Biochemist: The target is a jacalin-type lectin domain-containing protein from Agaricales.

Its sequence is: MTLVAIRSVQFPNRYVRLDGQGVSTLTGPGGGKVNTQTFIGTYETFILQLNDDKTVSFGSTVFKDVFIRMSAAGVPQGENVTGGGGTVNGQFTARTLERFHIHQKADAPGQYKGVVGIESVESPGRFLRLDGNAGLVNVQGVFKTYEEFEILVVG

The starting minibinder is: MSRLERMRRAAIDFIEDKMGPAESLTIRYRVERDDAGVERIVFDVRDRADPDDSARFIARLDPDDPDAVDIFFEIGGVTVRVAILPLN

Here is the predicted structure of the unmutated complex.
Amino acid sequence: MTLVAIRSVQFPNRYVRLDGQGVSTLTGPGGGKVNTQTFIGTYETFILQLNDDKTVSFGSTVFKDVFIRMSAAGVPQGENVTGGGGTVNGQFTARTLERFHIHQKADAPGQYKGVVGIESVESPGRFLRLDGNAGLVNVQGVFKTYEEFEILVVG
Amino acid sequence: MSRLERMRRAAIDFIEDKMGPAESLTIRYRVERDDAGVERIVFDVRDRADPDDSARFIARLDPDDPDAVDIFFEIGGVTVRVAILPLN
Repeated sequence: MTLVAIRSVQFPNRYVRLDGQGVSTLTGPGGGKVNTQTFIGTYETFILQLNDDKTVSFGSTVFKDVFIRMSAAGVPQGENVTGGGGTVNGQFTARTLERFHIHQKADAPGQYKGVVGIESVESPGRFLRLDGNAGLVNVQGVFKTYEEFEILVVG
Repeated sequence: MSRLERMRRAAIDFIEDKMGPAESLTIRYRVERDDAGVERIVFDVRDRADPDDSARFIARLDPDDPDAVDIFFEIGGVTVRVAILPLN
């Protein structure tokens, strides 16, 4: 079992945080809260689930069977939405909105330095976004600076 | 000690620090070369208590720093750099 933290490149002192309180059953809109933290505590430590289809899911180490969920509603592919959009929260069990493709970003052709985008499987071209100034984790339709992350192996 | 051996030791230290003590792991490795002859070390790591659960790490020299080793972790068919270690 591999444990990871998800660190913002643009805000290198910010980590994705999942509070799965109240998320004990599968619901359409999901629940809980995903936001930011300045340190790696238990809410910022995720079980890295490697799915059979070469996608990944990020499970809470605190809230059993709760995963990061992304809904890209209102965020068109290829479009930069000012301030981001959509909803990033928690869901009981990993279904389609809890599955992601990892996109490696190259500094030059054939050179990669560990910067990744976290793309929705359900909504291609939509990426996890972290705004450290707003304390906000949401969705963007482009893979630019607020959508750049480093995945740290922590356990 | 060769650079390859120093790379291997640095990577194993990292893996054990993150995944657990040596006695709890089975670590197998191989050296691979690309078409340009650039070497990398591929590590397949298994928990002895749950050998069906495995992780793959890769070590190679940092192309920008000859005294650094890049450690990659295989995630969902993609190899992502997760550490840069000093080569001592």

Structural biologist: All the structures and outcomes here are computed predictions, and none has been checked by experiment.

Biochemist: What does the replacement V82P do in the binder?

Structural biologist: It is predicted to destabilize the complex. Val82, on the binder's fifth strand, rests against target Val153, and with proline there the candidate has no reliable bound arrangement. Proline lacks an amide hydrogen and restricts the backbone, so it may distort the strand. The starting sequence remains the template, meaning the best design so far, on which each candidate is built and against which it is judged.

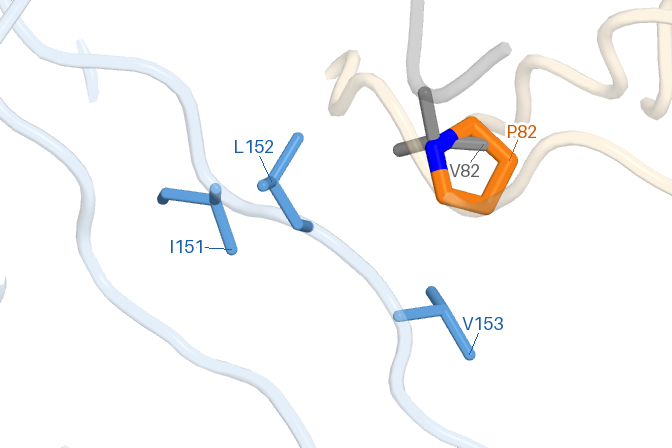
V82P is shown with the old side chain in gray, the new one in orange, and target Ile151, Leu152 and Val153 in blue. In every panel, a dashed line is a polar contact in that particular model; the text goes by what most predictions agree on, which may be fewer bonds.

Biochemist: How does K18S fare, in the first helix?

Structural biologist: This replacement is computed to be unfavorable, so the template keeps Lys18. That lysine also leans on target Val153, and the serine candidate cannot be placed on the target with confidence. The hydrocarbon part of lysine probably supplies a nonpolar surface that serine is too small and polar to match.

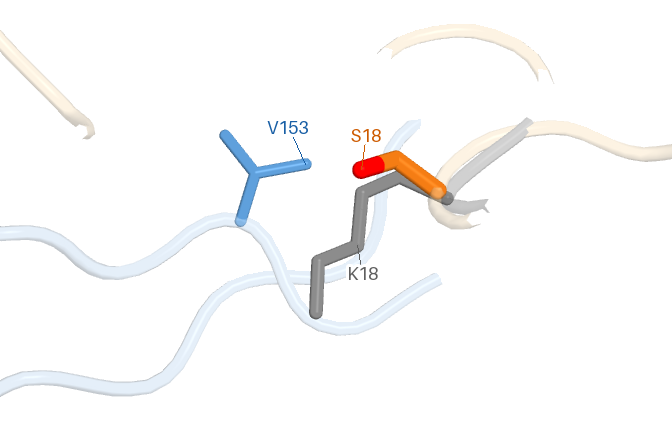
K18S is shown near target Val153, with the candidate superimposed on the template's pose.

Biochemist: What about F14Y/G76Q?

Structural biologist: The pair is predicted to stabilize the complex and becomes the template. Gly76, in a binder loop, only grazes target Leu50, Lys54 and Val56. Gln76 sits against target Leu50 and Lys54 and hydrogen-bonds to the backbone of Asn51 and Thr55, which suits an amide able to both donate and accept. Binder Val78 also gains contact with target Gln104. In the binder's first helix, Phe14 has no consistent contact, while Tyr14 just brushes target Val153. The glutamine offers the more visible explanation, but this candidate cannot separate the replacements.

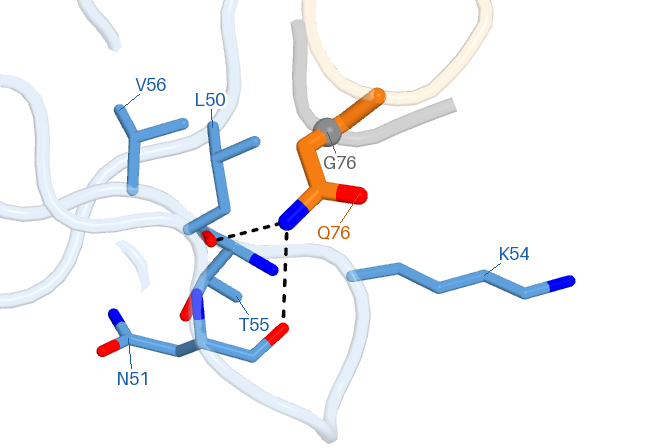
G76Q is shown with target Leu50, Asn51, Lys54, Thr55 and Val56.

Biochemist: What happens with I75L, on the fourth strand?

Structural biologist: It is computed to be strongly unfavorable, and the template stays as it is. Binder Ile75 nestles against target Leu48 and Ile151, whereas leucine leaves the binding mode uncertain. The side chains are equal in size and both hydrophobic, so shape is the likely issue. Isoleucine branches next to the backbone, which suits a strand and may fit this patch better.

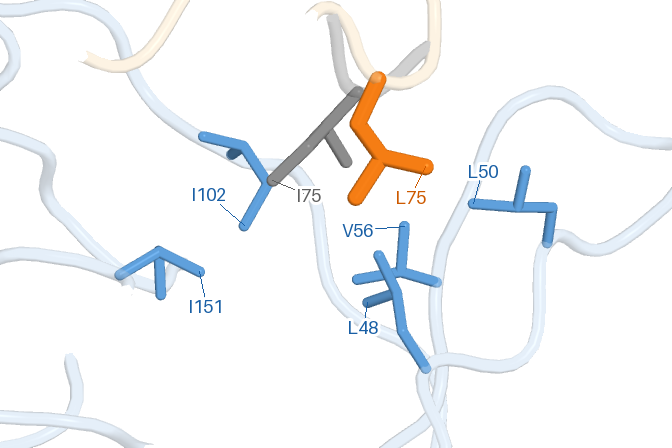
I75L is overlaid on the template's pose, beside target Leu48, Leu50, Val56, Ile102 and Ile151.

Biochemist: And Y14E/F72Y?

Structural biologist: Together they are predicted to destabilize the complex greatly, and neither is kept. In the template, Tyr14 skims target Val153, and Phe72, on the fourth strand, skims target Tyr112. The candidate has no dependable placement. A charge near a nonpolar valine could be costly, but such faint contacts do not explain so large a loss or show which replacement causes it.

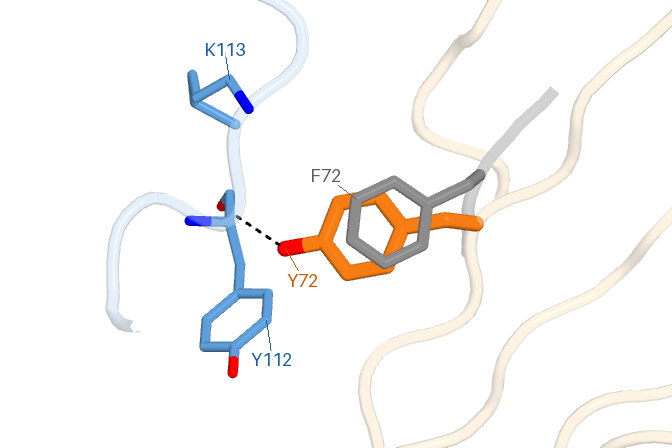
F72Y is shown with target Tyr112 and Lys113.

Biochemist: What does M19K do in the first helix?

Structural biologist: It is predicted to stabilize the complex greatly, and Lys19 joins the template. Binder Met19 makes only glancing contact with target Met1, Thr2 and Gly155, where the ends of the target chain lie together. Lys19 hydrogen-bonds to target Thr2 and to the backbone of target Met1. Lysine keeps a long, flexible chain and adds a hydrogen-bond donor at its tip, which plausibly turns a loose approach into a specific interaction.

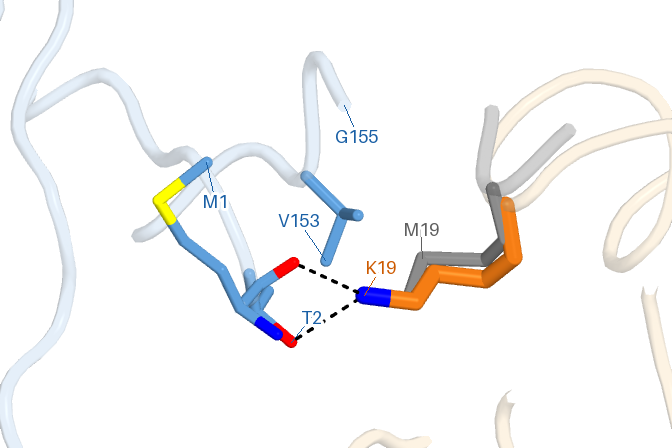
M19K is shown with target Met1, Thr2, Val153 and Gly155.

Biochemist: How about F57L, on the third strand?

Structural biologist: That is computed to be very unfavorable, so the template retains Phe57. The phenylalanine only just reaches target Val153, and leucine has no persistent target contact. This small difference hardly accounts for the outcome. The ring may support the binder's own fold, though that is a guess.

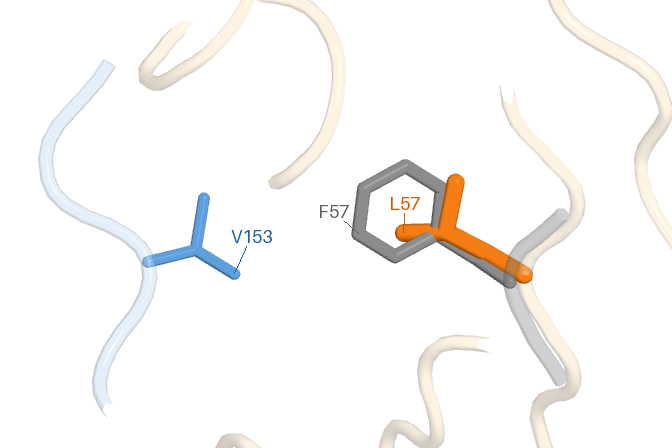
F57L is shown with target Val153.

Biochemist: What comes of V78N/T79S, on the fifth strand?

Structural biologist: The pair is computed to be about neutral, and the template is unchanged. Binder Val78 lies against target Gln104, while Asn78 only brushes target Ile102 and Gln104. Binder Ser79 preserves the backbone hydrogen bond that Thr79 makes to target Gln104. A main-chain bond needs no particular side chain, which may explain the tolerance there.

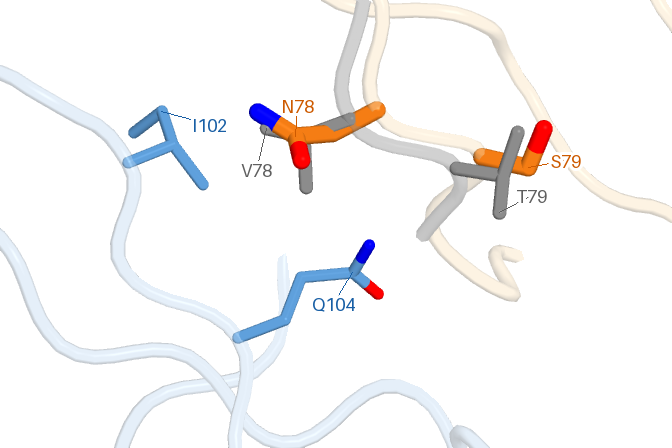
V78N/T79S is shown with target Ile102 and Gln104.

Biochemist: And V78F/R81M, on the same strand?

Structural biologist: This candidate is predicted to destabilize the complex severely and is set aside. Binder Phe78 contacts target Ile102, where valine contacts Gln104. Binder Met81 lies along target Tyr112, Lys113 and Gly114, whereas Arg81 both rests on Lys113 and hydrogen-bonds to its backbone. Elsewhere, binder Phe73 loses its packing against target Val153, and binder Gln76 its bond to the backbone of target Thr55. The new nonpolar contacts seem to come at the price of a shifted fit, for which either replacement could be responsible.

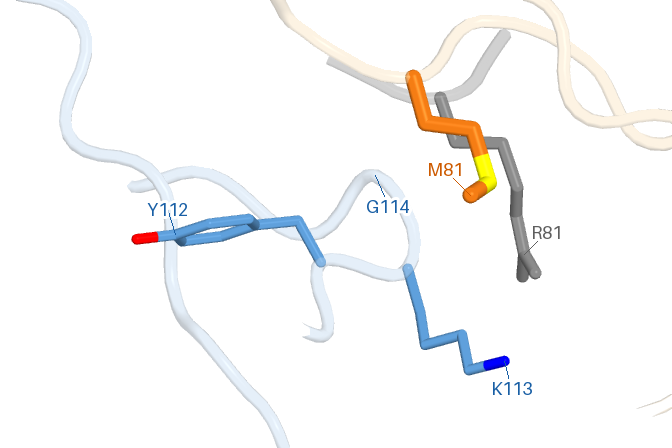
R81M is shown with target Tyr112, Lys113 and Gly114.

Biochemist: What is the effect of K19I?

Structural biologist: It is computed to be strongly unfavorable, and Lys19 stays in the template. The hydrogen bonds to target Met1 and Thr2 disappear, leaving isoleucine in marginal contact with target Val153 and Gly155. Methionine and isoleucine both trail lysine by a wide margin, suggesting that this site rewards a polar or positively charged tip.

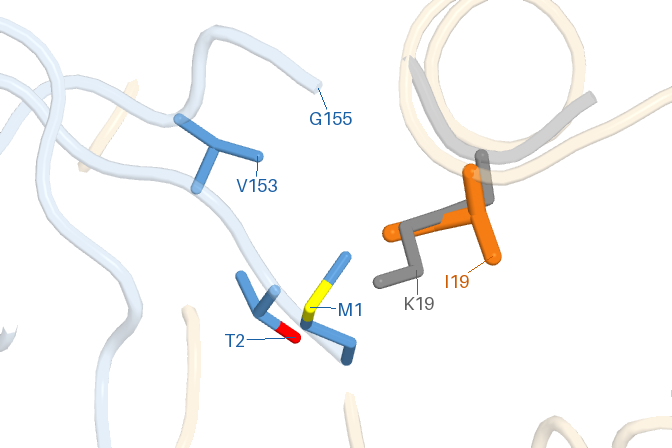
K19I is shown with target Met1, Thr2, Val153 and Gly155.

Biochemist: How does F73L fare, on the fourth strand?

Structural biologist: Leucine here is computed to be favorable and is carried into the template. Binder Phe73 presses against target Thr2, Leu48 and Val153, while Leu73 touches the same residues only lightly. The contacts alone therefore do not explain the gain. Perhaps a smaller hydrophobic side chain relieves crowding and lets its neighbors settle.

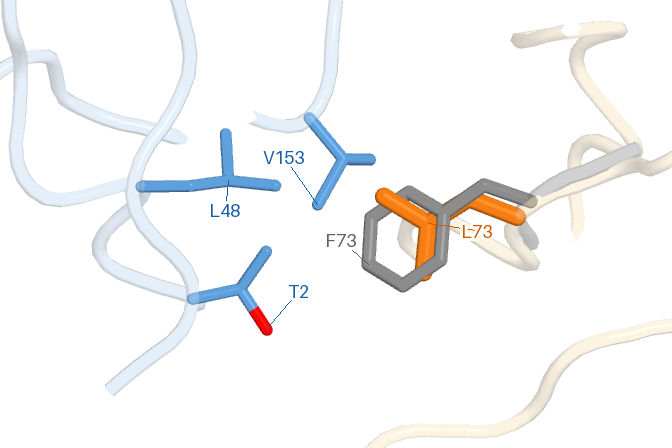
F73L is shown with target Thr2, Leu48 and Val153.

Biochemist: What about Y14L/Q76E?

Structural biologist: The combination is predicted to destabilize the complex greatly, so it is dropped. Binder Leu14 lacks the tyrosine's light touch on target Val153. Binder Glu76 lies against target Leu50, Lys54 and Val56 but loses the glutamine's bonds to the backbone of Asn51 and Thr55. The backbone bond from binder Thr79 to target Gln104 goes too. The missing hydrogen bonds probably matter, although this candidate alone cannot apportion the loss.

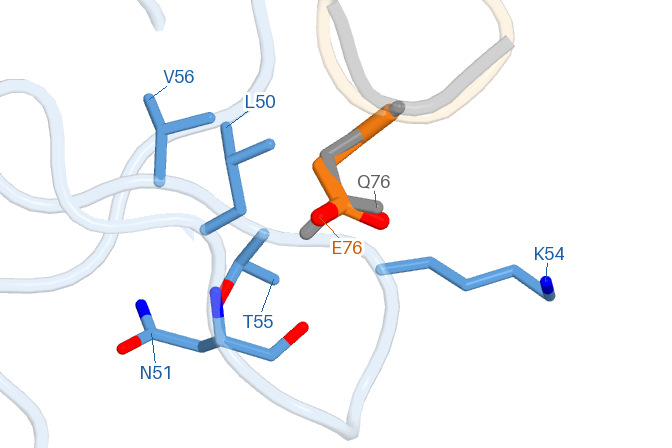
Q76E is shown with target Leu50, Asn51, Lys54, Thr55 and Val56.

Biochemist: What happens with K19F/V80S?

Structural biologist: This pair is computed to be highly unfavorable, and the template stands. There, Lys19 now hydrogen-bonds to target Thr2 and rests on target Gly155, while binder Val80, on the fifth strand, sits against target Val116. No trustworthy bound structure emerges for the candidate. Phenylalanine removes a donor and serine removes nonpolar surface, so either or both could be at fault.

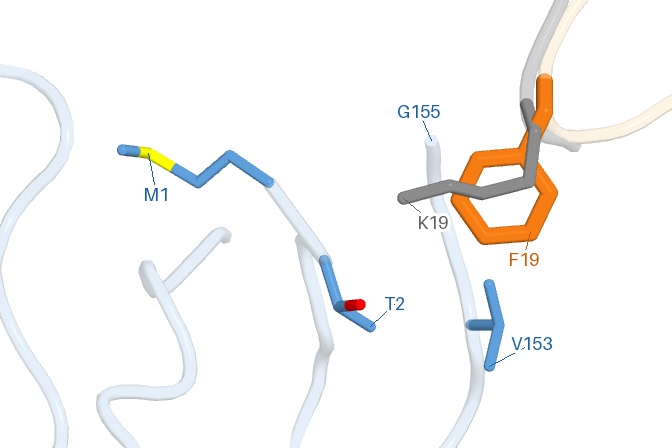
K19F is shown with target Met1, Thr2, Val153 and Gly155.

Biochemist: And K18T/T79S?

Structural biologist: The predicted stability is essentially unchanged, so neither replacement is adopted. Like lysine, binder Thr18 contacts target Val153, and it adds a hydrogen bond between its backbone and that of target Gly155. Binder Ser79 keeps the backbone bond to target Gln104, and binder Val82 gains contact with target Ile151. Threonine's methyl group may provide the nonpolar surface that serine lacks at position 18, where a positive charge appears dispensable.

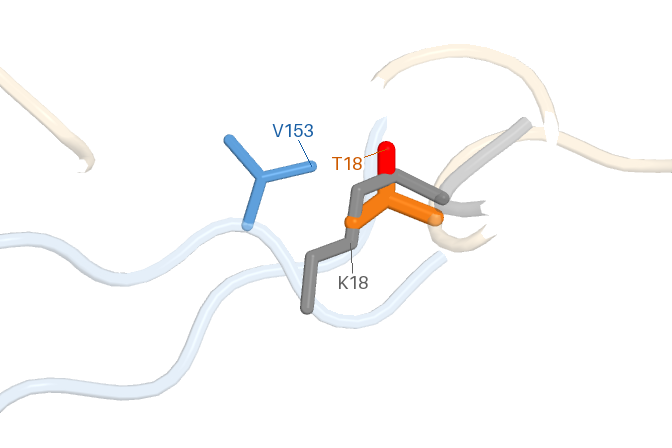
K18T is shown with target Val153.

Biochemist: What does Q76E do by itself?

Structural biologist: It is predicted to destabilize the complex, and the template keeps Gln76. Glutamate again lies against target Leu50, Lys54 and Val56 without bonding to the backbone of Asn51 and Thr55. Binder Arg60 gains a hydrogen bond to the backbone of target Gly110, and binder Asp64 a salt bridge to target Lys113, but these evidently do not compensate. Glutamate has nearly glutamine's shape yet cannot donate to backbone carbonyls, which likely explains the loss. The larger penalty for Y14L/Q76E suggests that Y14L adds its own cost in that pair.

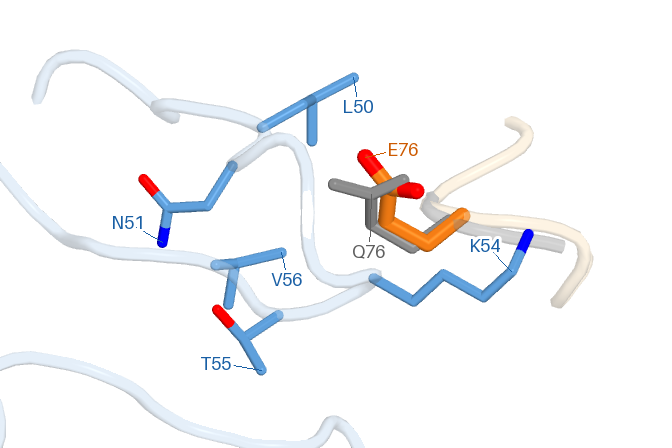
Q76E is shown beside target Leu50, Asn51, Lys54, Thr55 and Val56.

Biochemist: How about A36Q, in a loop?

Structural biologist: It is computed to be roughly neutral and is not carried forward. Neither alanine nor glutamine at this binder position makes a lasting contact with the target. Binder Lys19 stops resting on target Gly155 at no evident cost, hinting that this contact is secondary.

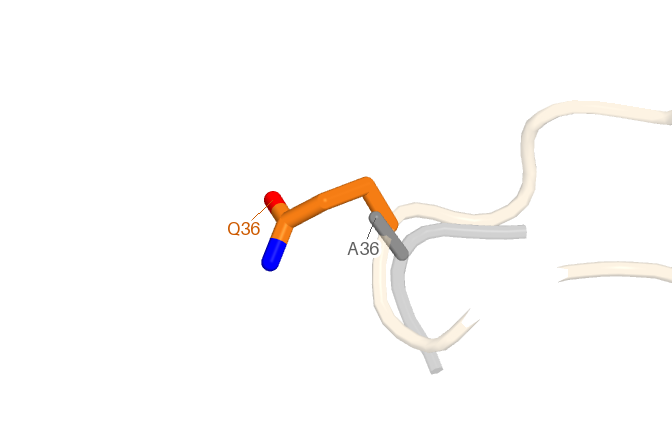
A36Q is shown with no target residue near enough to be drawn.

Biochemist: What is the effect of V80G?

Structural biologist: Glycine is predicted to destabilize the complex severely, so the template keeps Val80. The replacement removes the side chain that meets target Val116, and the candidate's position on the target becomes uncertain. Glycine may also loosen the strand. This fits the result for K19F/V80S, and here the loss can be assigned to position 80 alone.

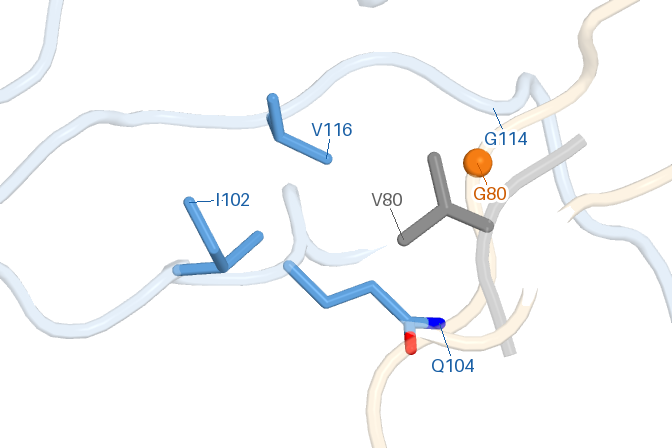
V80G is shown with target Ile102, Gln104, Gly114 and Val116.

Biochemist: Which design comes out best overall?

Structural biologist: The one carrying F14Y/M19K/F73L/G76Q. Together these replacements are predicted to stabilize the complex greatly relative to the start, and the interface is modelled with confidence.

Its sequence is: MSRLERMRRAAIDYIEDKKGPAESLTIRYRVERDDAGVERIVFDVRDRADPDDSARFIARLDPDDPDAVDIFLEIQGVTVRVAILPLN

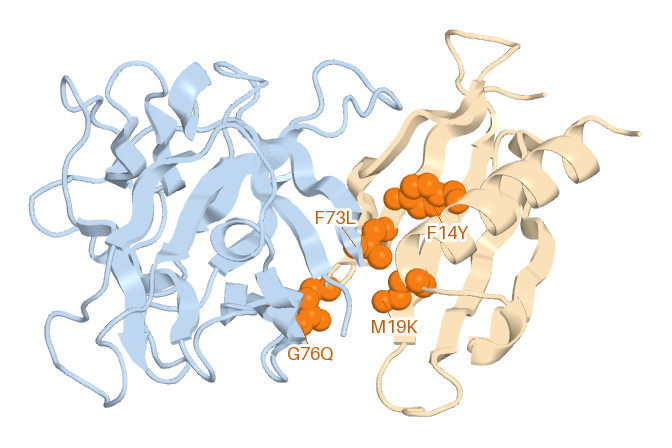
The whole final complex is shown with the target in pale blue, the binder in pale orange, and the side chains that differ from the start as orange spheres.

Biochemist: So what does this target want from a binder?

Structural biologist: The predictions favor well-fitted nonpolar side chains against the target's strands: binder Ile75 on target Leu48, binder Val80 on target Val116, and binder Val82 and Lys18 on target Val153. At binder position 18, threonine also appears acceptable, and at 73 leucine is preferred to phenylalanine.

Around that patch they favor side chains that donate hydrogen bonds. Binder Lys19 reaches target Thr2, and binder Gln76 the backbone of target Asn51 and Thr55. Binder Arg81 bonds to the backbone of target Lys113, and binder Asp53 also bonds to that of target Met1, although neither contribution is isolated. Binder position 79 holds target Gln104 through its own backbone, with either threonine or serine.

In the binder, the predictions argue against hydrophobic residues at 19, glutamate at 76, serine at 18, leucine at 75, glycine at 80 and proline at 82. They also favor keeping Phe57, and probably Tyr14, even though both make only slight contact with the target.